Swapping residues in a nanobody against a heme-degrading domain-containing protein

The residue that stands out most at this site is an aspartate in a loop of the target. It sits beside a helix that shows two more acidic residues, followed by a greasy stretch. The target is a heme-degrading domain-containing protein from the Rhizobium/Agrobacterium group, and the binder is a nanobody of 114 residues.

Target sequence: MNHQDDLEIMAIQERILLFATFDEDVAWSIGSALRSRAKKSDLAIAAEIHVNGMSIFTTALPGSRPDNADWIRRKRNLVLRTYSSSYATQLRLDLAKTTLECRNGMSSSDFVAAGGCFPIRVSSAGVIGTLTVSGLTSRNDHNLAAEILCAHLGHNDVPRLADD
Starting nanobody: QVQLVESGGGLVQAEGSLRLSCLVSGDVRYIVWIGWYRQAPGKQREFVARIRYTGELDYADSVRGRFTISKDNSKKTLYLQMGSLQPEDTAVYYCRLKAANTYWGQGTQVTVSS

Structure prediction before any mutation:
């Protein structure tokens, strides 16, 4: 039940959080805001913005570990295959009581359905990249990514998962 | 400022019908769902029915087949058509809307006499 409501909220987020354009200056602005927000709350996270096959922003805050980079890679691989946030995919699999390997043939060595990766969607071009956070819970990684995108795009009326 | 205003409650005999309305005023964007809850005397508020943003309708088992939820987007109004009413349907009925925030109306009393 709660998974279904969360999926509907994330569907709205993914529909509304669109970019008109996206370049390295936009990535720097978003990445810098994410880093500042995470430092303010002492969050031990790593984050990446990946566009057109290349990481164009990366950060790792105190307390993050080398395996955070591997989590980022696997979350990114999933989102670039599905064009849905990694948390939405996690909740769909949970509702269907299955795994990526069983349902999608995706090896856990290269893919993971865990929250924190959000597609970067450009209105005229579709999904061109990802914003990925690793280091918190799946839900909190997703929420941080969504929060930063909402702030950058000036959307203060998009629903969030922590409400209710 | 968002407001939800219910109307259409009242006294009705068992097996009767009522139609509740909920007027949504103010600026609210990206509605996740809108629906009805009710609270009988001495009980917790309980879910009755809702319309999801996809258009899907959900009903509590206790009202399925007797109540119909609908909306008119041009009038910004949610409706609950209640049929085959029974004394156990007696409650204050509340409109509830989920968007970035969650909103409640003030409620409208429905009383079903035997």
């Amino acid at each position: 039940m709660n998974h279904q409501d969360d999926l509907e909220i994330m569907a709205i987020q993914e529909r509304i959080l669109l970019f008109a354009t996206f370049d390295e200056d936009v990535a720097w602005s978003i990445g810098s805001a994410l880093r500042s927000r995470a430092k303010k709350s002492d969050l031990a996270i790593a984050a990446e913005i990946h566009v057109n096959g290349m990481s164009i922003f990366t950060t790792a805050l105190p307390g993050s570990r080398p395996d955070n980079a591997d989590w980022i890679r696997r979350k990114r691989n999933l989102v670039l295959r599905t064009y849905s946030s990694s948390y939405a995919t996690q909740l769909r699999l949970d509702l269907a009581k299955t795994t990526l390997e069983c349902r999608n043939g995706m090896s856990s060595s290269d893919f993971v359905a865990a929250g924190g990766c959000f597609p970067i969607r450009v209105s005229s071009a579709g999904v061109i990249g990802t914003l990925t956070v690793s280091g918190l819970t799946s839900r909190n990684d997703h929420n941080l990514a969504a929060e930063i995108l909402c702030a950058h795009l000036g959307h203060n009326d998009v629903p969030r998962l922590a409400d209710d | 400022q968002v407001q939800l205003v219910e109307s259409g409650g009242g006294l009705v005999q068992a097996e009767g019908s009522l139609r509740l309305s909920c007027l949504v005023s103010g600026d609210v964007r990206y509605i996740v769902w809108i629906g009805w809850y009710r609270q009988a005397p001495g009980k917790q508020r309980e879910f009755v029915a809702r319309i999801r943003y996809t258009g899907e309708l959900d009903y509590a088992d206790s009202v399925r087949g007797r109540f119909t939820i609908s909306k008119d987007n041009s009038k910004k109004t949610l409706y609950l058509q209640m049929g085959s009413l029974q004394p156990e349907d007696t409650a204050v009925y509340y409109c509830r809307l989920k968007a970035a925030n969650t909103y409640w109306g003030q409620g409208t009393q429905v009383t079903v006499s035997s």

Both chains are numbered straight along the sequences shown, so the nanobody positions are not in an antibody numbering scheme. The loop aspartate is Asp157 of the target, and the helix residues are Asp5, Glu8, Ile12 and Ile16. Everything below, structures and outcomes alike, was computed by a structure prediction model, not measured, and real binding may be different.

In the starting design, Arg29 in CDR1 formed a salt bridge with target Asp157. Its neighbors Tyr30 and Val32 covered target Ile12 and nearby residues. In CDR2, Arg50 and Arg52 both paired with target Asp5, Arg52 also reached Glu8, and Tyr53 lay against Glu8 and Ile12. Glu56 sat near Glu8, negative beside negative. In CDR3, Ala100 touched Asp157. Each trial below is compared with the parent sequence, meaning the best design up to that point.

Trial 1 combined p.Ile31Leu in CDR1 with p.Arg50Tyr in CDR2. The pair was predicted to weaken binding by a large margin, so the parent sequence stayed. Before the swaps, Ile31 had only grazed target Ile12, while Arg50 held a salt bridge with target Asp5. Afterwards the model could not place the nanobody reliably, so there are no new contacts to read. Losing a positive charge opposite Asp5 may have contributed, but the two swaps were not separated.

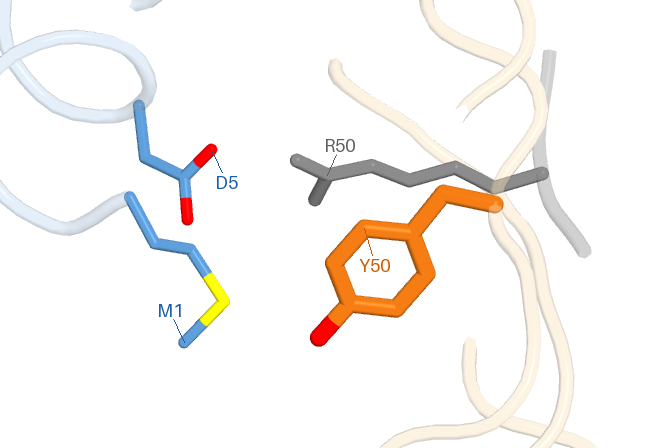
p.Arg50Tyr in the starting design, with the old side chain in gray, the new one in orange and target residues Met1 and Asp5 in blue. Here and below, any dashes link polar atoms that lie close in one sampled model; the text goes by what most predictions agree on, which may be fewer bonds.

Trial 2 paired p.Arg29Asn in CDR1 with p.Ala99Met in CDR3. The modelled interaction got weaker, and the parent sequence was kept. Arg29 had packed against target Asp157 and formed a salt bridge with it; Asn29 managed only a hydrogen bond to the same residue. Position 99 made just a glancing contact with target Pro159, as alanine or as methionine. A likely reason is that neutral asparagine cannot balance the aspartate's charge as arginine does.

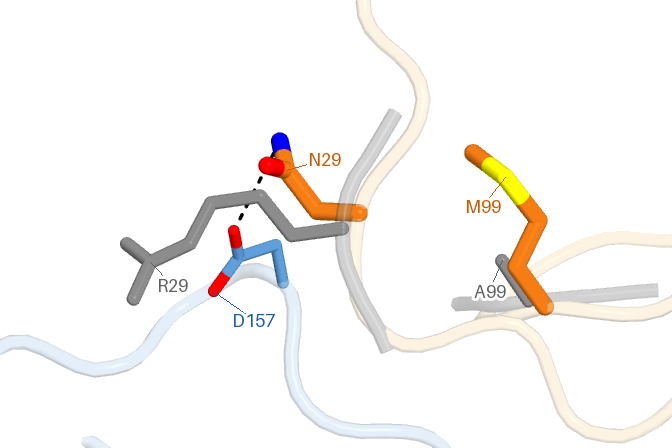
p.Arg29Asn and p.Ala99Met, shown with target Asp157.

Trial 3 put p.Arg29Ile in CDR1 together with p.Tyr53Asn in CDR2. This was predicted to diminish binding, and nothing was carried forward. Ile29 still lay against target Asp157 but had no charge to offer it. Tyr53 had rested on target Glu8 and Ile12, and the smaller Asn53 only skimmed them. Lost charge at one position and lost bulk at the other both seem plausible causes, and this trial cannot divide the blame.

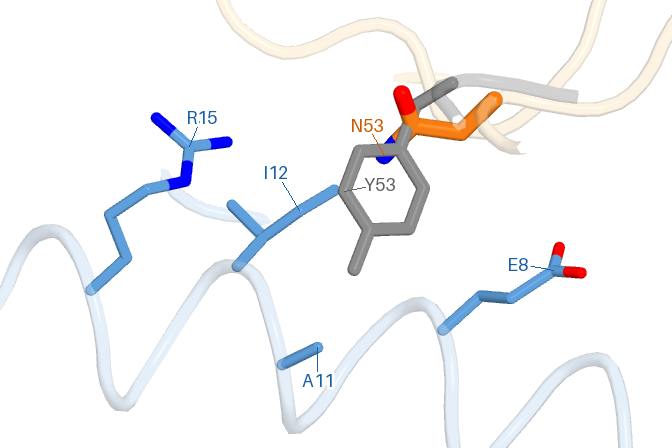
p.Tyr53Asn, shown with target residues Glu8, Ala11, Ile12 and Arg15.

Trial 4 changed two neighbors in CDR2, p.Arg52Tyr and p.Tyr53Phe. Binding was predicted to weaken greatly, and the parent sequence held. Arg52 had formed salt bridges with target Asp5 and Glu8, and Tyr53 had packed on Glu8 and Ile12. With both swaps in place the model gave no trustworthy arrangement, so the contacts cannot say which one did the harm.

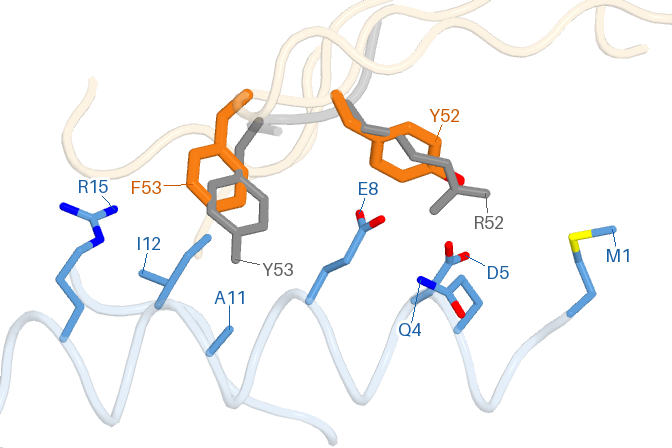
p.Arg52Tyr and p.Tyr53Phe laid onto the earlier design's pose, with target residues Met1, Gln4, Asp5, Glu8, Ala11, Ile12 and Arg15.

Trial 5 joined p.Thr54Ser in CDR2 to p.Ala100Arg in CDR3. The pair was predicted to strengthen binding, and both swaps went into the new parent sequence. Thr54 had made no steady contact, whereas Ser54 hydrogen-bonded to target Glu8 through both its backbone and its side chain. Arg100 kept the contact with Asp157, added packing on Arg160 and hydrogen-bonded to the backbone of Asn156, although it also sat close to the like charge of Arg160. Elsewhere, Tyr53 gained a hydrogen bond to target Arg15 but lost its packing on Glu8, and Arg50 let go of Asp5. The added polar contacts may explain the gain, with the credit shared between the swaps.

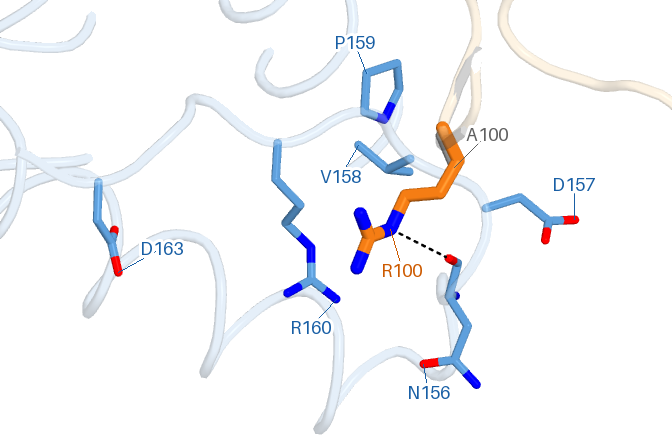
p.Ala100Arg, shown with target residues Asn156, Asp157, Val158, Pro159, Arg160 and Asp163.

Trial 6 returned to CDR2 with p.Arg52Lys plus p.Tyr53Leu. The modelled interaction got much weaker, so the parent sequence was unchanged. Arg52 had packed on target Gln4 and Glu8 and bridged to Asp5; Lys52 kept only the packing on Glu8. Tyr53 had touched Ala11, Ile12 and Arg15 and hydrogen-bonded to Arg15, while Leu53 kept only Ile12. Ser54 also lost its side-chain hydrogen bond to Glu8, and the return of the Arg50 salt bridge with Asp5 did not make up for it. Leucine has neither the ring nor the hydroxyl of tyrosine, which may be part of the problem.

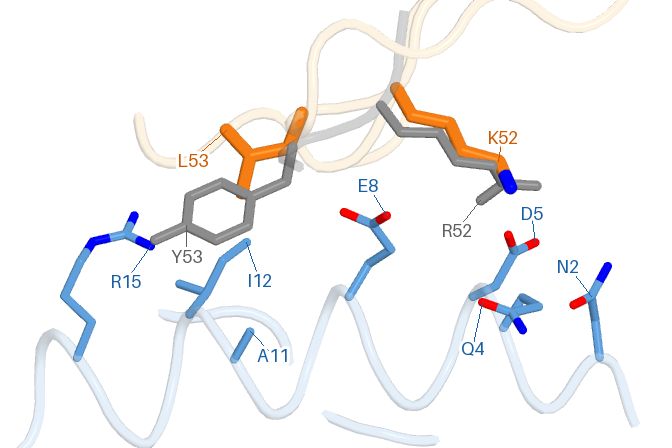
p.Arg52Lys and p.Tyr53Leu, shown with target residues Asn2, Gln4, Asp5, Glu8, Ala11, Ile12 and Arg15.

Trial 7 tested p.Glu56Ser in CDR2 with p.Arg100Ala in CDR3. Predicted binding was about the same, and the parent sequence was retained. Glu56 had been hydrogen-bonded to target Gln4, and Ser56 made no steady contact. Ala100 kept the packing on Asp157 but gave up Arg160 and the hydrogen bond to the backbone of Asn156. Those losses cost little overall, perhaps because removing Arg100 also removed its like-charge closeness to Arg160.

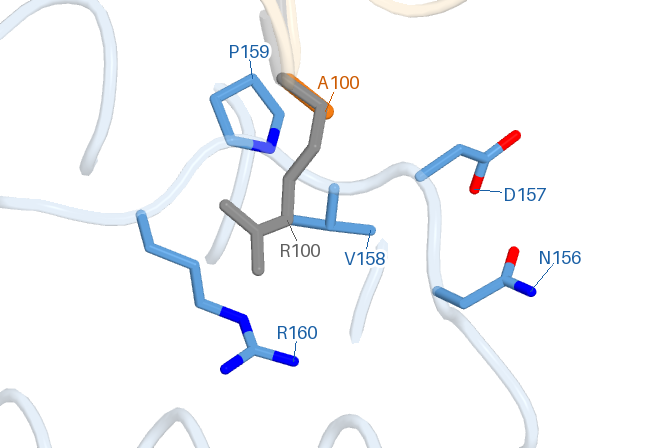
p.Arg100Ala, shown with target residues Asn156, Asp157, Val158, Pro159 and Arg160.

Trial 8 brought together p.Arg29Ser in CDR1 and p.Arg52Ile in CDR2. It was predicted to weaken binding, and the parent sequence stayed in place. Arg29's salt bridge with target Asp157 gave way to a hydrogen bond and some packing from Ser29. Ile52 still packed on Glu8 but lost Gln4 and the salt bridge with Asp5. Arg50 took up Asp5 again, yet Tyr30 lost Ile12 and Ser54 lost its side-chain hydrogen bond to Glu8. Two positive charges had gone from beside an acidic surface, which probably hurt.

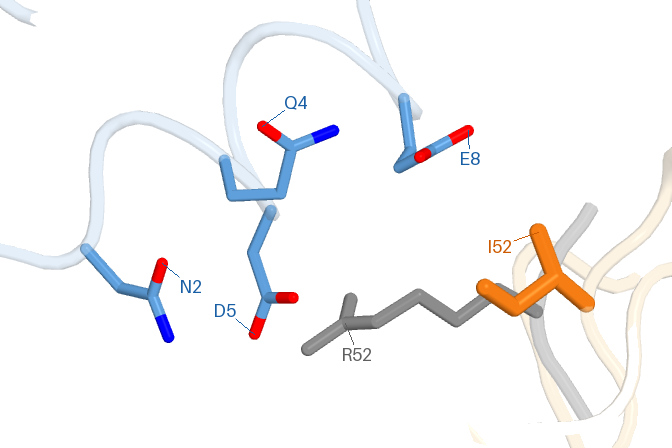
p.Arg52Ile, shown with target residues Asn2, Gln4, Asp5 and Glu8.

Trial 9 made p.Glu56Lys in CDR2 and p.Thr102Glu in CDR3. Together they were predicted to boost binding, and both were carried forward. The contacts don't explain this: Glu56 gave up a hydrogen bond to target Gln4, Lys56 made no steady contact in its place, and position 102 touched nothing steadily before or after. One possible reason is that a positive charge suits the neighborhood of Asp5 and Glu8 better than a negative one, but Glu102 was never tested alone.

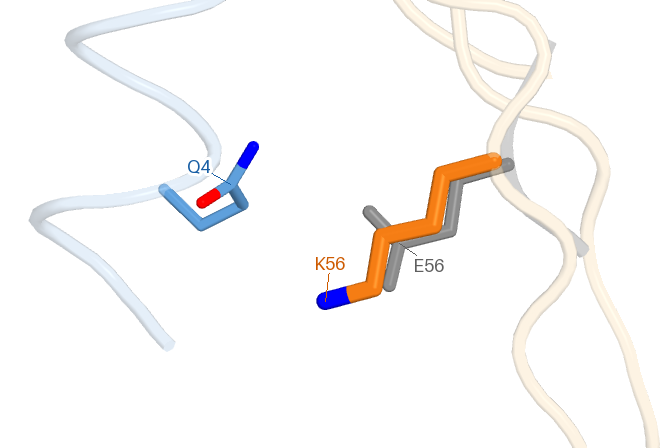
p.Glu56Lys, shown with target Gln4.

Trial 10 was a single swap in CDR3, p.Arg100Gln. Predicted binding hardly moved, and the parent sequence was kept. Arg100 had packed on target Asp157 and Arg160, close to the latter's like charge. Gln100 dropped that packing and hydrogen-bonded to the backbone of Arg160 instead. The new polar contact may have offset the lost packing.

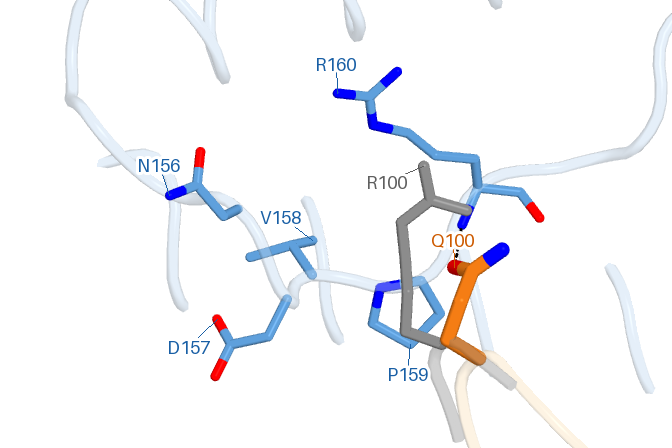
p.Arg100Gln, shown with target residues Asn156, Asp157, Val158, Pro159 and Arg160.

Trial 11 paired p.Arg50Pro with p.Ser54Gln, both in CDR2. The modelled interaction became weaker, and neither swap was kept. On contacts alone this is puzzling. Gln54 preserved both hydrogen bonds to target Glu8 and added packing on Glu8 and Ala11, while position 50 had no steady contact either way. The cause stays open.

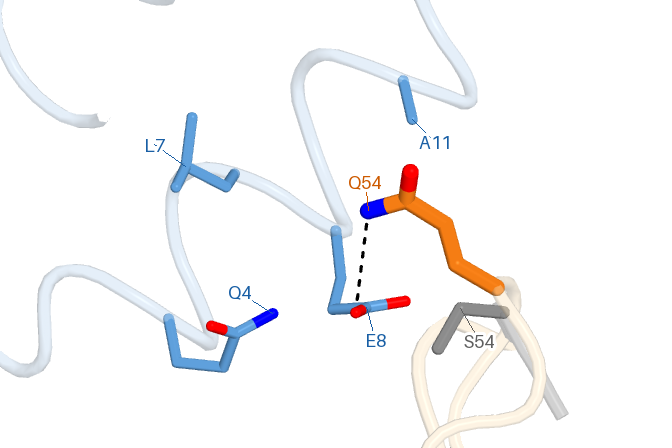
p.Ser54Gln, shown with target residues Gln4, Leu7, Glu8 and Ala11.

Trial 12 was one swap in CDR2, p.Arg52Tyr, this time with Tyr53 left in place. It was predicted to strengthen binding by a large margin and became part of the parent sequence. Arg52 had packed on target Gln4 and Glu8 with a salt bridge to Asp5. Tyr52 packed on Gln4, Asp5 and Glu8 and replaced the salt bridge with a hydrogen bond to Asp5, while Lys56 gained a hydrogen bond to Gln4. The likely advantage is a broad aromatic ring that also carries a polar group.

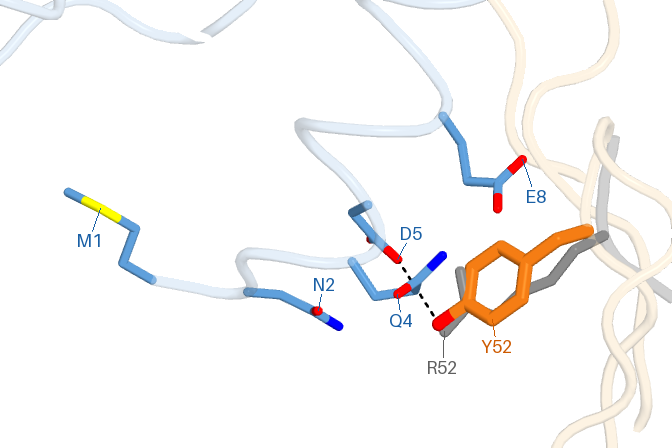
p.Arg52Tyr, shown with target residues Met1, Asn2, Gln4, Asp5 and Glu8.

Trial 13 tried p.Tyr30Phe in CDR1. It left predicted binding about level, and the parent sequence stood. Tyrosine and phenylalanine packed on the same target residues: Ile12, Ile16, Asp157, Val158 and Pro159. The hydroxyl appears to matter little here, since the ring was kept.

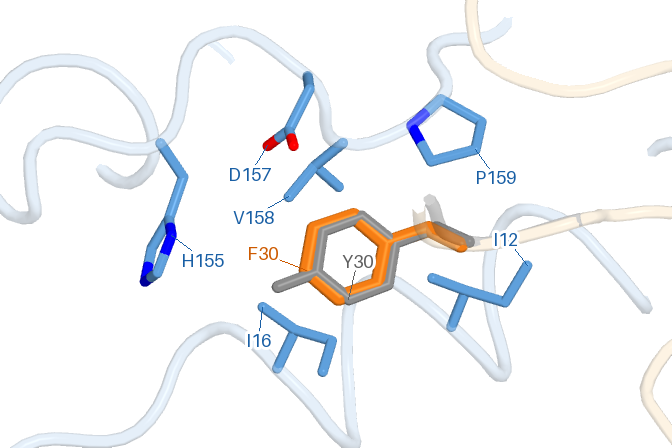
p.Tyr30Phe, shown with target residues Ile12, Ile16, His155, Asp157, Val158 and Pro159.

Trial 14 placed two acids in CDR2, p.Tyr52Asp and p.Lys56Asp. Binding was predicted to weaken severely, and the parent sequence was not altered. Asp52 still touched target Glu8, but as a like charge, and the hydrogen bond to Asp5 was gone. Asp56 lost Lys56's hydrogen bond and packing on Gln4. Trp33 also lost its hydrogen bond to Asp5. Arg50 formed salt bridges with Asp5 and Glu8, which was not enough. Negative charge facing negative charge is the probable reason.

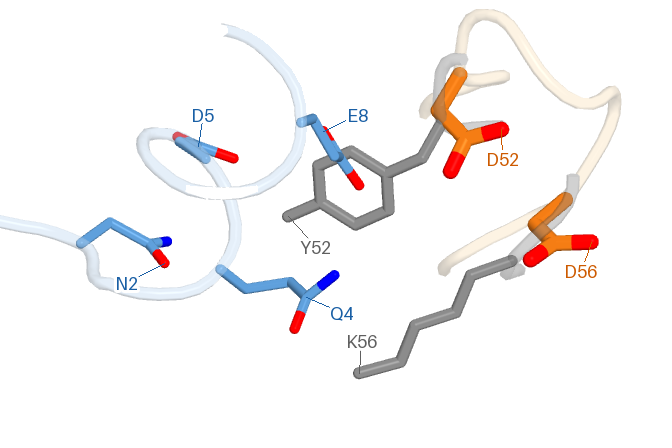
p.Tyr52Asp and p.Lys56Asp, shown with target residues Asn2, Gln4, Asp5 and Glu8.

Trial 15 tried p.Tyr30Gln in CDR1. It was predicted to diminish binding, and the parent sequence remained. Gln30 kept packing on target Ile12, Ile16, Asp157 and Pro159 and gained a hydrogen bond to Arg15, but it lost Val158. Glutamine has no aromatic ring, which may be why it fell short where phenylalanine did not.

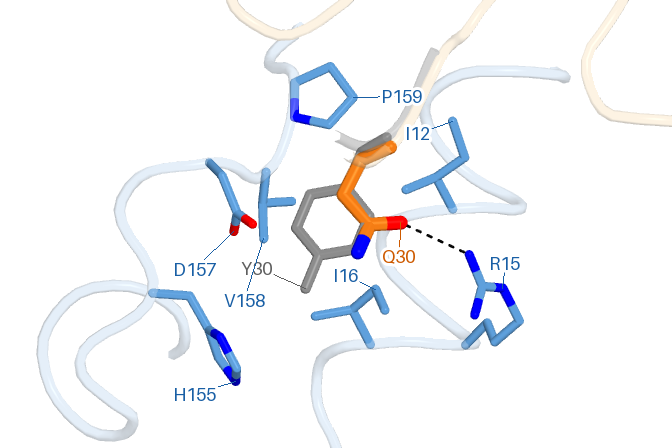
p.Tyr30Gln, shown with target residues Ile12, Arg15, Ile16, His155, Asp157, Val158 and Pro159.

The best design overall was therefore the one reached in trial 12, carrying p.Thr54Ser + p.Ala100Arg + p.Glu56Lys + p.Thr102Glu + p.Arg52Tyr. It was predicted to bind far more strongly than the start, with a confidently modelled interface.

Final nanobody: QVQLVESGGGLVQAEGSLRLSCLVSGDVRYIVWIGWYRQAPGKQREFVARIYYSGKLDYADSVRGRFTISKDNSKKTLYLQMGSLQPEDTAVYYCRLKARNEYWGQGTQVTVSS

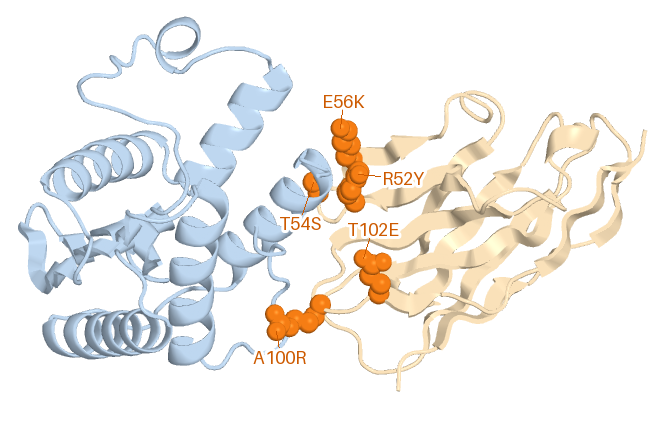
The whole final complex, with the target in pale blue, the binder in pale orange and the side chains that differ from the start as orange spheres.

What does this target want from a binder? At position 30, the predictions favor an aromatic side chain over the greasy patch around target Ile12, Ile16 and Val158; Tyr and Phe did equally well, and Gln did worse. At position 52, they favor Tyr against Gln4, Asp5 and Glu8, provided Tyr53 stays beside it. Tyr52 with Phe53 did badly in an earlier background, and Lys, Ile and Asp at 52 all lost in company with other swaps.

Keeping Arg29 opposite Asp157 and Tyr53 over Ala11 and Ile12 also looks wise, although every replacement there was tested alongside another change. Ser54 and Lys56 belong to the best design, but each arrived with a partner. Position 100 seems forgiving, since Gln matched Arg, and Ala did too alongside Glu56Ser. Above all, the predictions favor avoiding acidic side chains in CDR2 near Asp5 and Glu8, and not counting on an Arg50 salt bridge, which came back in three losing trials.